Student: The target is serine O-acetyltransferase from Bacillota: MVIGDYVNIGNNCKLYHGVTLGQNRGKFPKLGNNIIIYSGAKVIGDVNIGDNSVIGANSVVTNDMPSDSIIVGSPAKVVGKRTNIDEFY

The starting binder is a nanobody: QVQLVESGGGLVQAGGSLRLSCAASGRSLSSFAVGWFRQAPGKERESVAAINGRTGRTHYADSVKGRFTISRDNSKNTVYLQMNSLKPEDTAVYYCAAGLILVFGYEEFYDYWGQGTQVTVSS

This is the structural model for those sequences.
């Protein structure tokens, strides 16, 4: 896991192995609360990730992502809404 | 750490039935979302069915609804896929997978995978 020095991370986040939260041109990600980022995913640059979103393994996120979202791909896209707490565990 | 082992695959005639098993060791599947995926030759791996190990809630691909049933036996730490009314297009290697959350259709949310079991449906 690689996290840049100025990345802002909210409460209750889970980051798997090999996750990168990195800068681009001096700009850093901001993560909200209750975010899960799966193995090998990369969140790069001046992006805001809204609360309660989940980012699938090996995804590459370079754009802002809304809250309550299921996010996958390289480049990453929103593929659904996260609407049920039971889907956490 | 959890290990998953699929079994129950084989050769069956169209219209037949098979029951696949996914036995887990290391940790209880009642804490996981458990999914069945399949991959036919030359095709991408696709979701078939999933069960939330905590709540028992199930989800199915449209192509298998009404024919396949996912279920669990927590005392045996095993998840099953009952496959009825099998068609040649169901021919594939079937994989069991487990992850922290149930996100149907997206293998990116499943951390543990079995080695697969072959299902072949002849016409």
């Amino acid at each position: 896991m690689v996290i840049g020095d100025y990345v802002n991370i909210g409460n209750n986040c889970k980051l798997y192995h090999g996750v990168t939260l990195g800068q681009n041109r001096g700009k850093f990600p901001k993560l909200g609360n209750n975010i899960i980022i799966y193995s090998g995913a990369k969140v790069i640059g001046d992006v805001n990730i809204g609360d309660n979103s989940v980012i699938g393994a090996n995804s590459v996120v370079t754009n802002d992502m809304p809250s309550d979202s299921i996010i996958v791909g390289s480049p990453a896209k929103v593929v659904g809404k996260r609407t049920n707490i039971d889907e956490f565990y | 750490q959890v290990q998953l082992v699929e079994s129950g695959g084989g050769l069956v005639q169209a219209g037949g039935s098979l029951r696949l098993s996914c036995a887990a060791s290391g940790r209880s599947l009642s804490s996981f979302a458990v999914g069945w995926f399949r991959q036919a030759p030359g095709k991408e791996r696709e979701s078939v069915a999933a069960i939330n190990g905590r709540t028992g809630r199930t989800h199915y691909a449209d192509s298998v609804k009404g024919r396949f049933t996912i279920s669990r036996d927590n005392s045996k730490n095993t998840v099953y896929l009952q496959m009825n009314s099998l068609k040649p297009e169901d021919t594939a290697v079937y994989y069991c997978a487990a992850g922290l959350i149930l996100v149907f259709g997206y293998e990116e949310f499943y951390d543990y995978w079995g080695q697969g079991t072959q299902v072949t449906v002849s016409s």

Where do they meet?

Tutor: Every structure and outcome here is computed, with nothing measured. Numbering runs sequentially along each chain, without an antibody scheme.

The binder's CDR3 loop supplies most contacts. Its Ile101, Val103, Tyr106, Glu108 and Phe109 cover a largely nonpolar target surface that includes Tyr38, Val54 through Ala57, and the strand residues Ile70, Val72 and Val79. Binder Leu100 and Asp111 meet target Tyr16. Leu100 and Ile101 also reach the target's C-terminal tail, Ile85 through Tyr89, where Arg57 of CDR2 forms a salt bridge with Glu87.

Student: What happens with leucine in place of the binder's Phe109?

Tutor: This CDR3 ring rests against target Tyr38, Val54, Ile55, Gly56, Ile70 and Val72. With leucine, predicted affinity is lower, so the starting design remains the reference, meaning the best so far. No reliable pose emerges. Leucine is hydrophobic too, but probably cannot cover this patch as a broad, flat ring does.

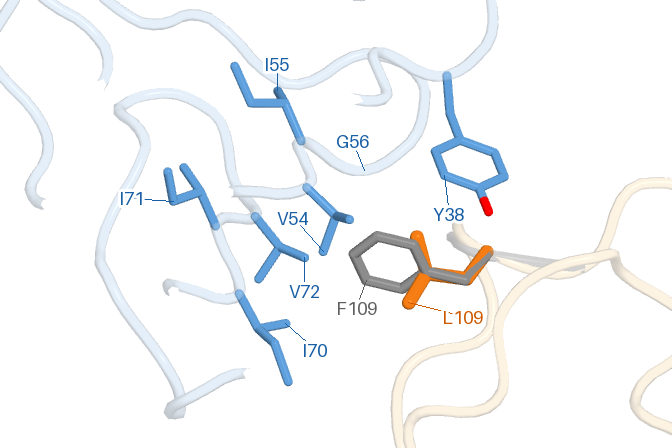
Leucine (new, orange) in place of Phe109 (old, gray), overlaid on the reference pose, with target residues including Tyr38, Val54 and Ile70 in blue. Each close-up shows one of several predicted models, with close polar atoms joined by dashes; the text follows the consensus of the predictions, so the two can differ.

Student: And isoleucine in place of Glu108, next door?

Tutor: Glu108 lies against target Gly56, Ala57 and Val72, with a backbone-to-backbone hydrogen bond to Ala57. The swap ranks lower, and its placement is uncertain. Isoleucine has the same backbone groups, so perhaps a branched, nonpolar side chain fits poorly where the chains approach so closely.

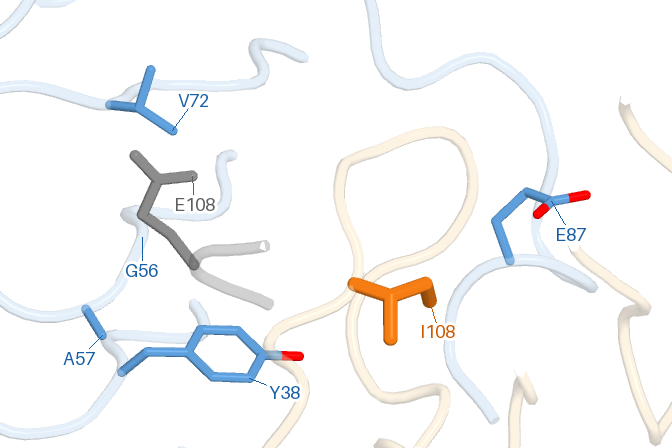
Isoleucine in place of Glu108, overlaid on the reference pose beside target Gly56, Ala57 and Val72.

Student: What about phenylalanine in place of Arg54, in CDR2?

Tutor: The binder's Arg54 only grazes target Asp86. This round gives a predicted loss, with no dependable pose. So faint a contact explains little, though a positive charge may suit the acidic tail better than a neutral ring.

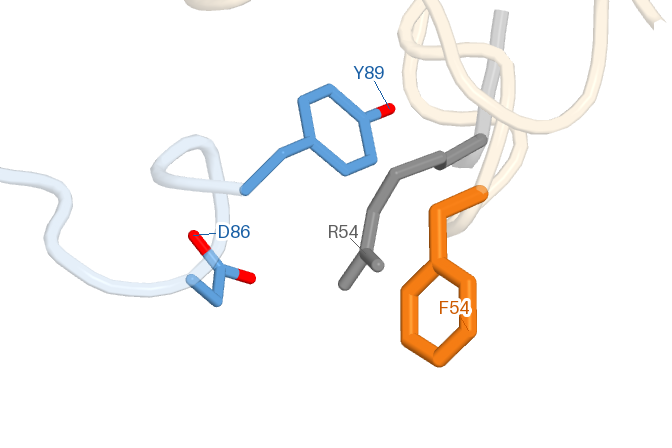
Phenylalanine in place of binder Arg54, with target Asp86 and Tyr89.

Student: How does glycine in place of Phe109 fare?

Tutor: That removes the ring lying across target Tyr38, Val54, Ile70 and their neighbours. It is expected to hurt, and the binder cannot be placed with confidence. Glycine presumably leaves the patch uncovered and loosens CDR3. Together with the leucine result, this suggests a need for a large, probably aromatic side chain.

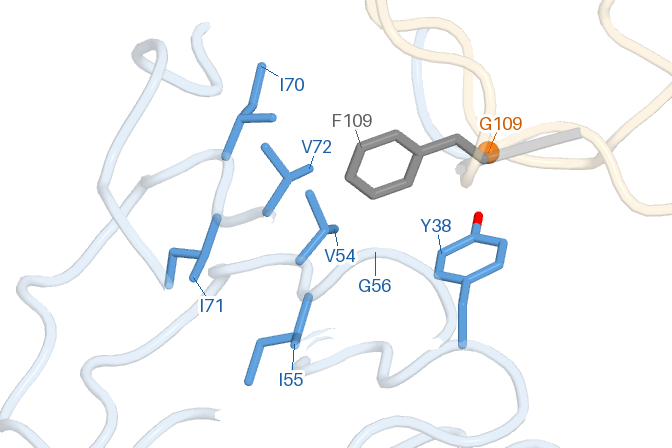
Glycine in place of Phe109, superimposed on the reference pose with target Tyr38, Val54, Ile70 and Val72.

Student: Suppose we have glutamine in place of Tyr106?

Tutor: Tyr106, in CDR3, leans on the target's strand residues Val72 and Val79. The variant is inferior by the score, and its contacts are unresolved. Valine side chains offer an amide no hydrogen bonds, so the face of a ring is likely the better partner.

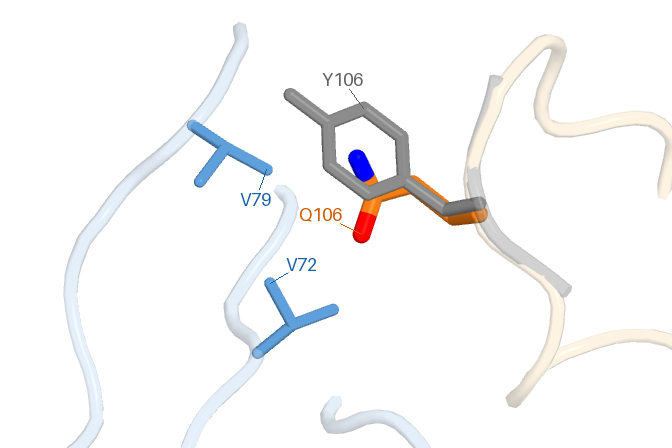
Glutamine in place of Tyr106, overlaid on the reference pose near target Val72 and Val79.

Student: What does isoleucine in place of Arg54 do?

Tutor: It replaces the arginine that brushes target Asp86, and predicted affinity is lower. There is no trustworthy pose to inspect. Both an aromatic and an aliphatic replacement lose here, which hints that charge or polarity matters even with little direct contact.

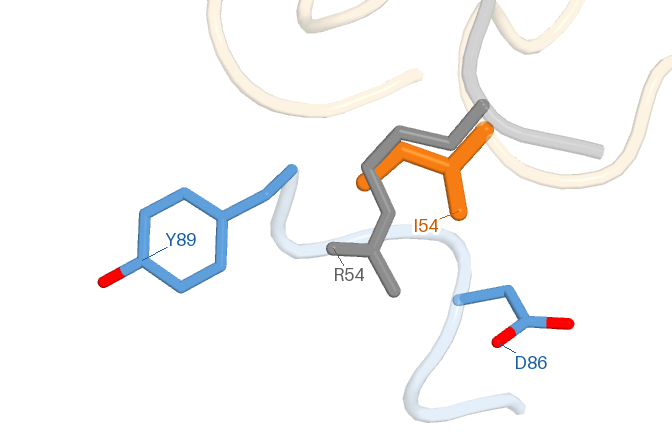
Isoleucine in place of binder Arg54, set on the reference pose with target Asp86 and Tyr89.

Student: And arginine in place of Asn52?

Tutor: Asn52, in CDR2, makes only glancing contact with target Asp86 and Glu87. Arginine ranks lower and yields no settled pose. Its charge complements those acids, but it may be too bulky for this position. The contacts alone do not establish the cause.

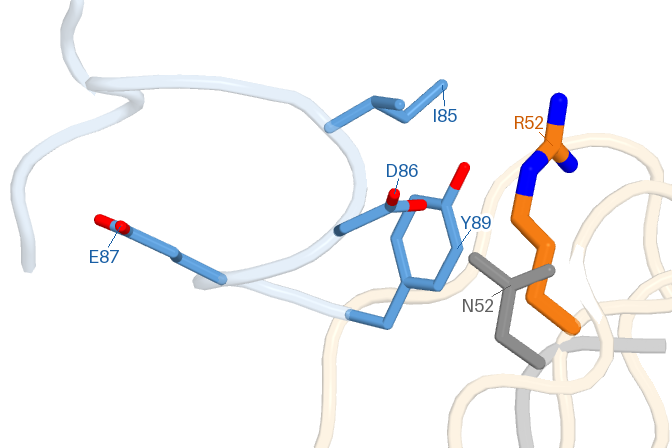
Arginine in place of Asn52, with target Ile85, Asp86, Glu87 and Tyr89.

Student: In CDR3, what comes of lysine in place of Ile101?

Tutor: Ile101 nestles among target Tyr38, Val54 and Phe88. The result is a predicted loss, so the starting design is still the reference. The new arrangement is uncertain, but burying a charge among these largely nonpolar side chains would probably be costly.

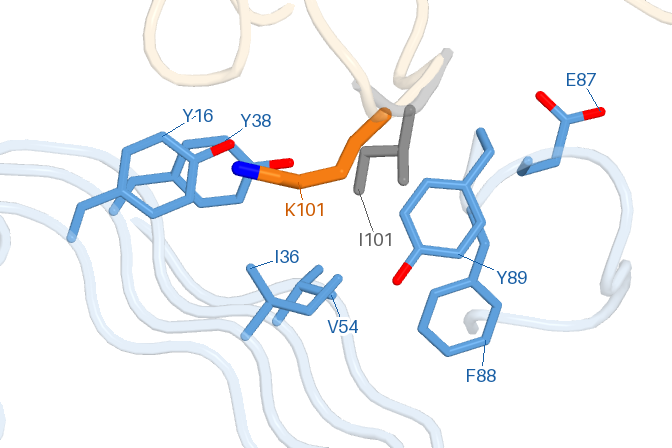
Lysine in place of Ile101, overlaid on the reference pose among target Tyr38, Val54 and Phe88.

Student: What about glutamate in place of Asp111?

Tutor: Asp111, in CDR3, touches target Tyr16 and hydrogen-bonds to it. Predicted affinity is far higher, and this design becomes the reference.

Glu111 keeps both interactions with Tyr16. Meanwhile, binder Leu100 gives up its contact with Tyr16, settles against target Phe88 and forms a backbone-to-backbone hydrogen bond with it. Glutamate has the same charge and an extra methylene, so its reach may let CDR3 hold Tyr16 while pairing better with the tail. A swap's effects can show up at another residue.

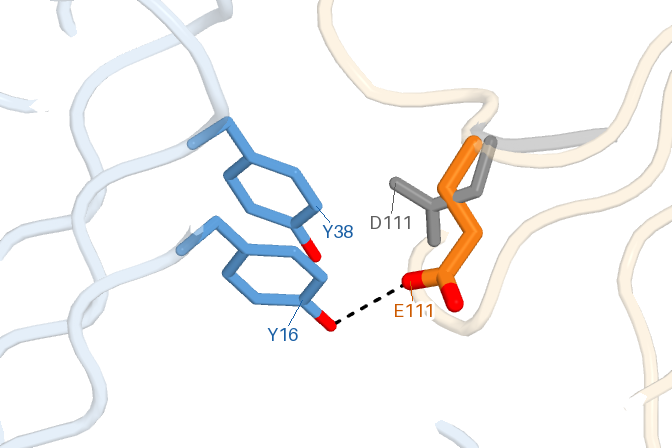
Glutamate in place of Asp111, with target Tyr16 and Tyr38.

Student: With Glu111 carried forward, how does tyrosine in place of Leu102 do?

Tutor: The backbone of Leu102, in CDR3, hydrogen-bonds to that of target Asp86. Tyrosine ranks far lower, with no convincing pose. A backbone contact does not directly explain a side-chain preference, though the larger ring might disturb the loop shape that supports the bond.

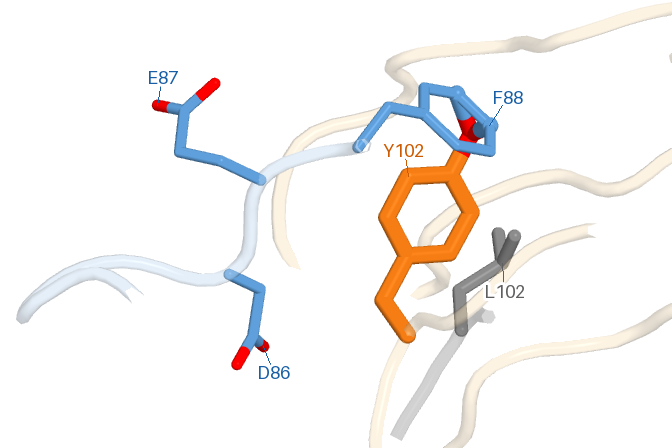
Tyrosine in place of Leu102, with target Asp86, Glu87 and Phe88.

Student: And valine in place of Asn52?

Tutor: In the current reference, binder Asn52 hydrogen-bonds to target Asp86 and rests against Phe88. The swap brings a large predicted loss and leaves the pose in doubt. Valine's side chain cannot make that bond. Since arginine also loses, the position seems to favor something both compact and polar.

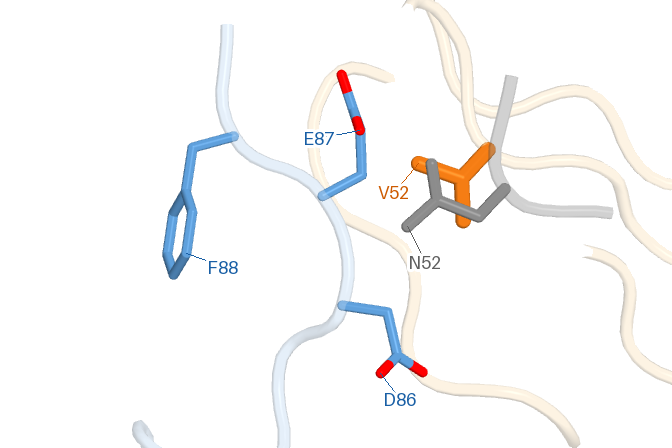
Valine in place of Asn52, with target Asp86, Glu87 and Phe88.

Student: What happens with asparagine in place of Tyr106?

Tutor: The binder's tyrosine still covers target Val72 and Val79. Asparagine is far inferior by the score, and no clear binding geometry emerges. As with glutamine, a small polar amide probably cannot replace the ring's broad contact with the valines.

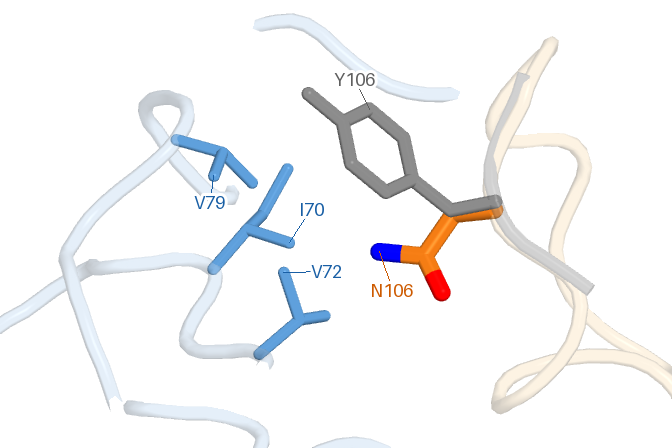
Asparagine in place of Tyr106, superimposed on the reference pose with target Ile70, Val72 and Val79.

Student: How about isoleucine in place of Leu102?

Tutor: This exchanges the leucine whose backbone pairs with target Asp86 for its isomer. Predicted affinity is much lower. Ile102 has no persistent target contact, binder Asn52 and Leu100 both come away from target Phe88, and Leu100 loses its backbone bond there. Binder Arg54 gains contact with target Tyr89 and a hydrogen bond to its backbone, evidently without compensating.

Isoleucine branches closer to the backbone, which may shift the loop against the tail. With tyrosine also losing, leucine's particular shape appears to matter.

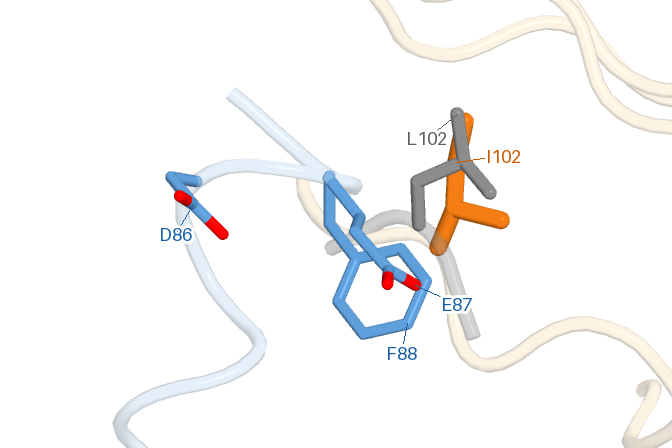
Isoleucine in place of Leu102, with target Asp86, Glu87 and Phe88.

Student: What does leucine in place of Glu108 give?

Tutor: Glu108 still sits against target Gly56, Ala57 and Val72, its backbone bonded to Ala57. Leucine is expected to hurt considerably, and its contacts cannot be assigned reliably. Isoleucine loses too, so wherever the branch falls, a nonpolar side chain seems a poor substitute for slender, charged glutamate.

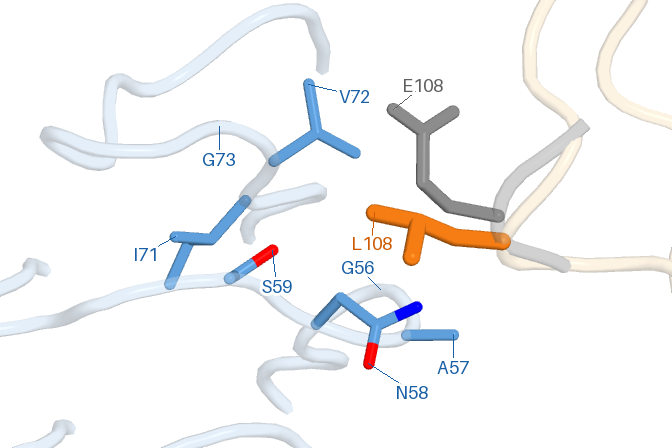
Leucine in place of Glu108, overlaid on the reference pose beside target Gly56, Ala57 and Val72.

Student: And threonine in place of Glu111?

Tutor: Binder Glu111 lies against target Tyr16 and hydrogen-bonds to it. This round ranks far lower, so glutamate stays. The variant has no well-defined pose. Threonine can form hydrogen bonds, but it is short and uncharged, and probably cannot engage Tyr16 from the same loop position.

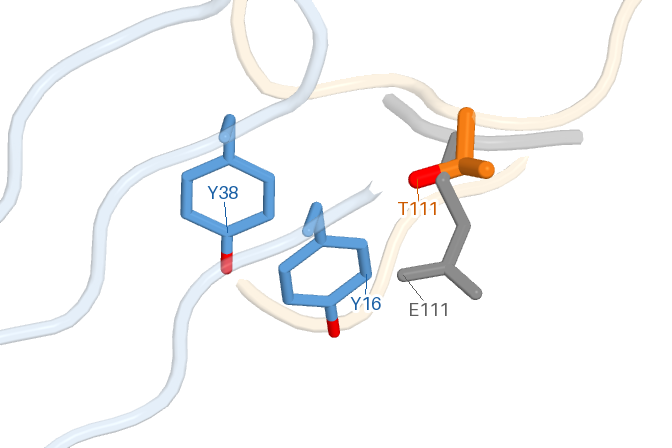
Threonine in place of Glu111, with target Tyr16 and Tyr38.

Student: What about methionine in place of Ile101?

Tutor: In the reference, binder Ile101 touches target Tyr38, Val54, Ile85 and Glu87. Methionine gives a predicted gain and is kept in the new reference. It retains those contacts and adds target Tyr89. A longer, flexible side chain likely reaches further along the tail while staying nonpolar, unlike the similarly flexible lysine.

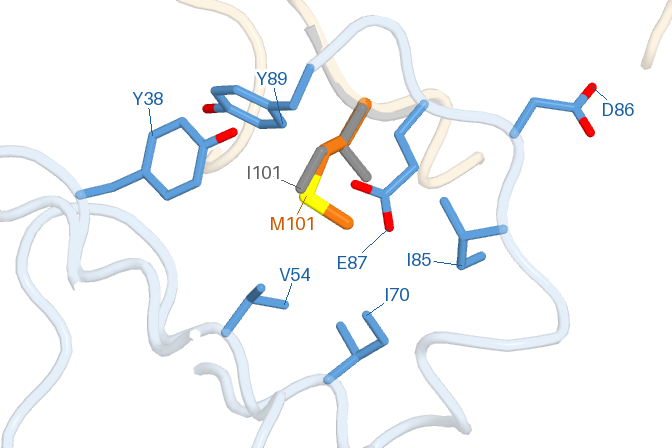
Methionine in place of Ile101, with target Tyr38, Val54, Ile85, Glu87 and Tyr89.

Student: Which design is best overall?

Tutor: The one with glutamate in place of Asp111 and methionine in place of Ile101: QVQLVESGGGLVQAGGSLRLSCAASGRSLSSFAVGWFRQAPGKERESVAAINGRTGRTHYADSVKGRFTISRDNSKNTVYLQMNSLKPEDTAVYYCAAGLMLVFGYEEFYEYWGQGTQVTVSS

It ranks far higher than the start, and its interface is predicted with confidence.

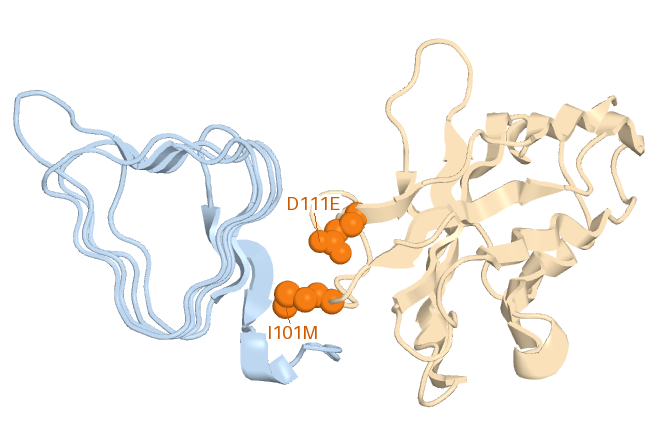
The whole final complex, with the target pale blue, the binder pale orange, and the Met101 and Glu111 side chains as orange spheres.

Student: So what does this target want from a binder?

Tutor: The predictions favor a CDR3 that covers the nonpolar surface with aromatic rings: Phe109 over target Tyr38, Val54 and Ile70, and Tyr106 over target Val72 and Val79. They favor flexible, nonpolar Met101 between that surface and the tail, Glu108 beside target Ala57, and the longer acid, Glu111, bonding to target Tyr16 and touching Tyr38.

Along the tail, they favor backbone pairing of binder Leu100 with Phe88 and binder Leu102 with Asp86, supported by a polar CDR2. In the final model, its Asn52 hydrogen-bonds to target Asp86, Arg54 bonds to the backbone of target Glu87, and Arg57 forms a salt bridge with target Asp86. Leu100 and Arg57 are never swapped, so their roles rest on modelled contacts alone.

The predictions argue against shrinking the binder's aromatic rings, putting a positive charge at 101, or placing hydrophobic residues at 54 or 108. They also disfavor a short side chain at 111, a bulky or nonpolar one at 52, and reshaping Leu102, even into its isomer.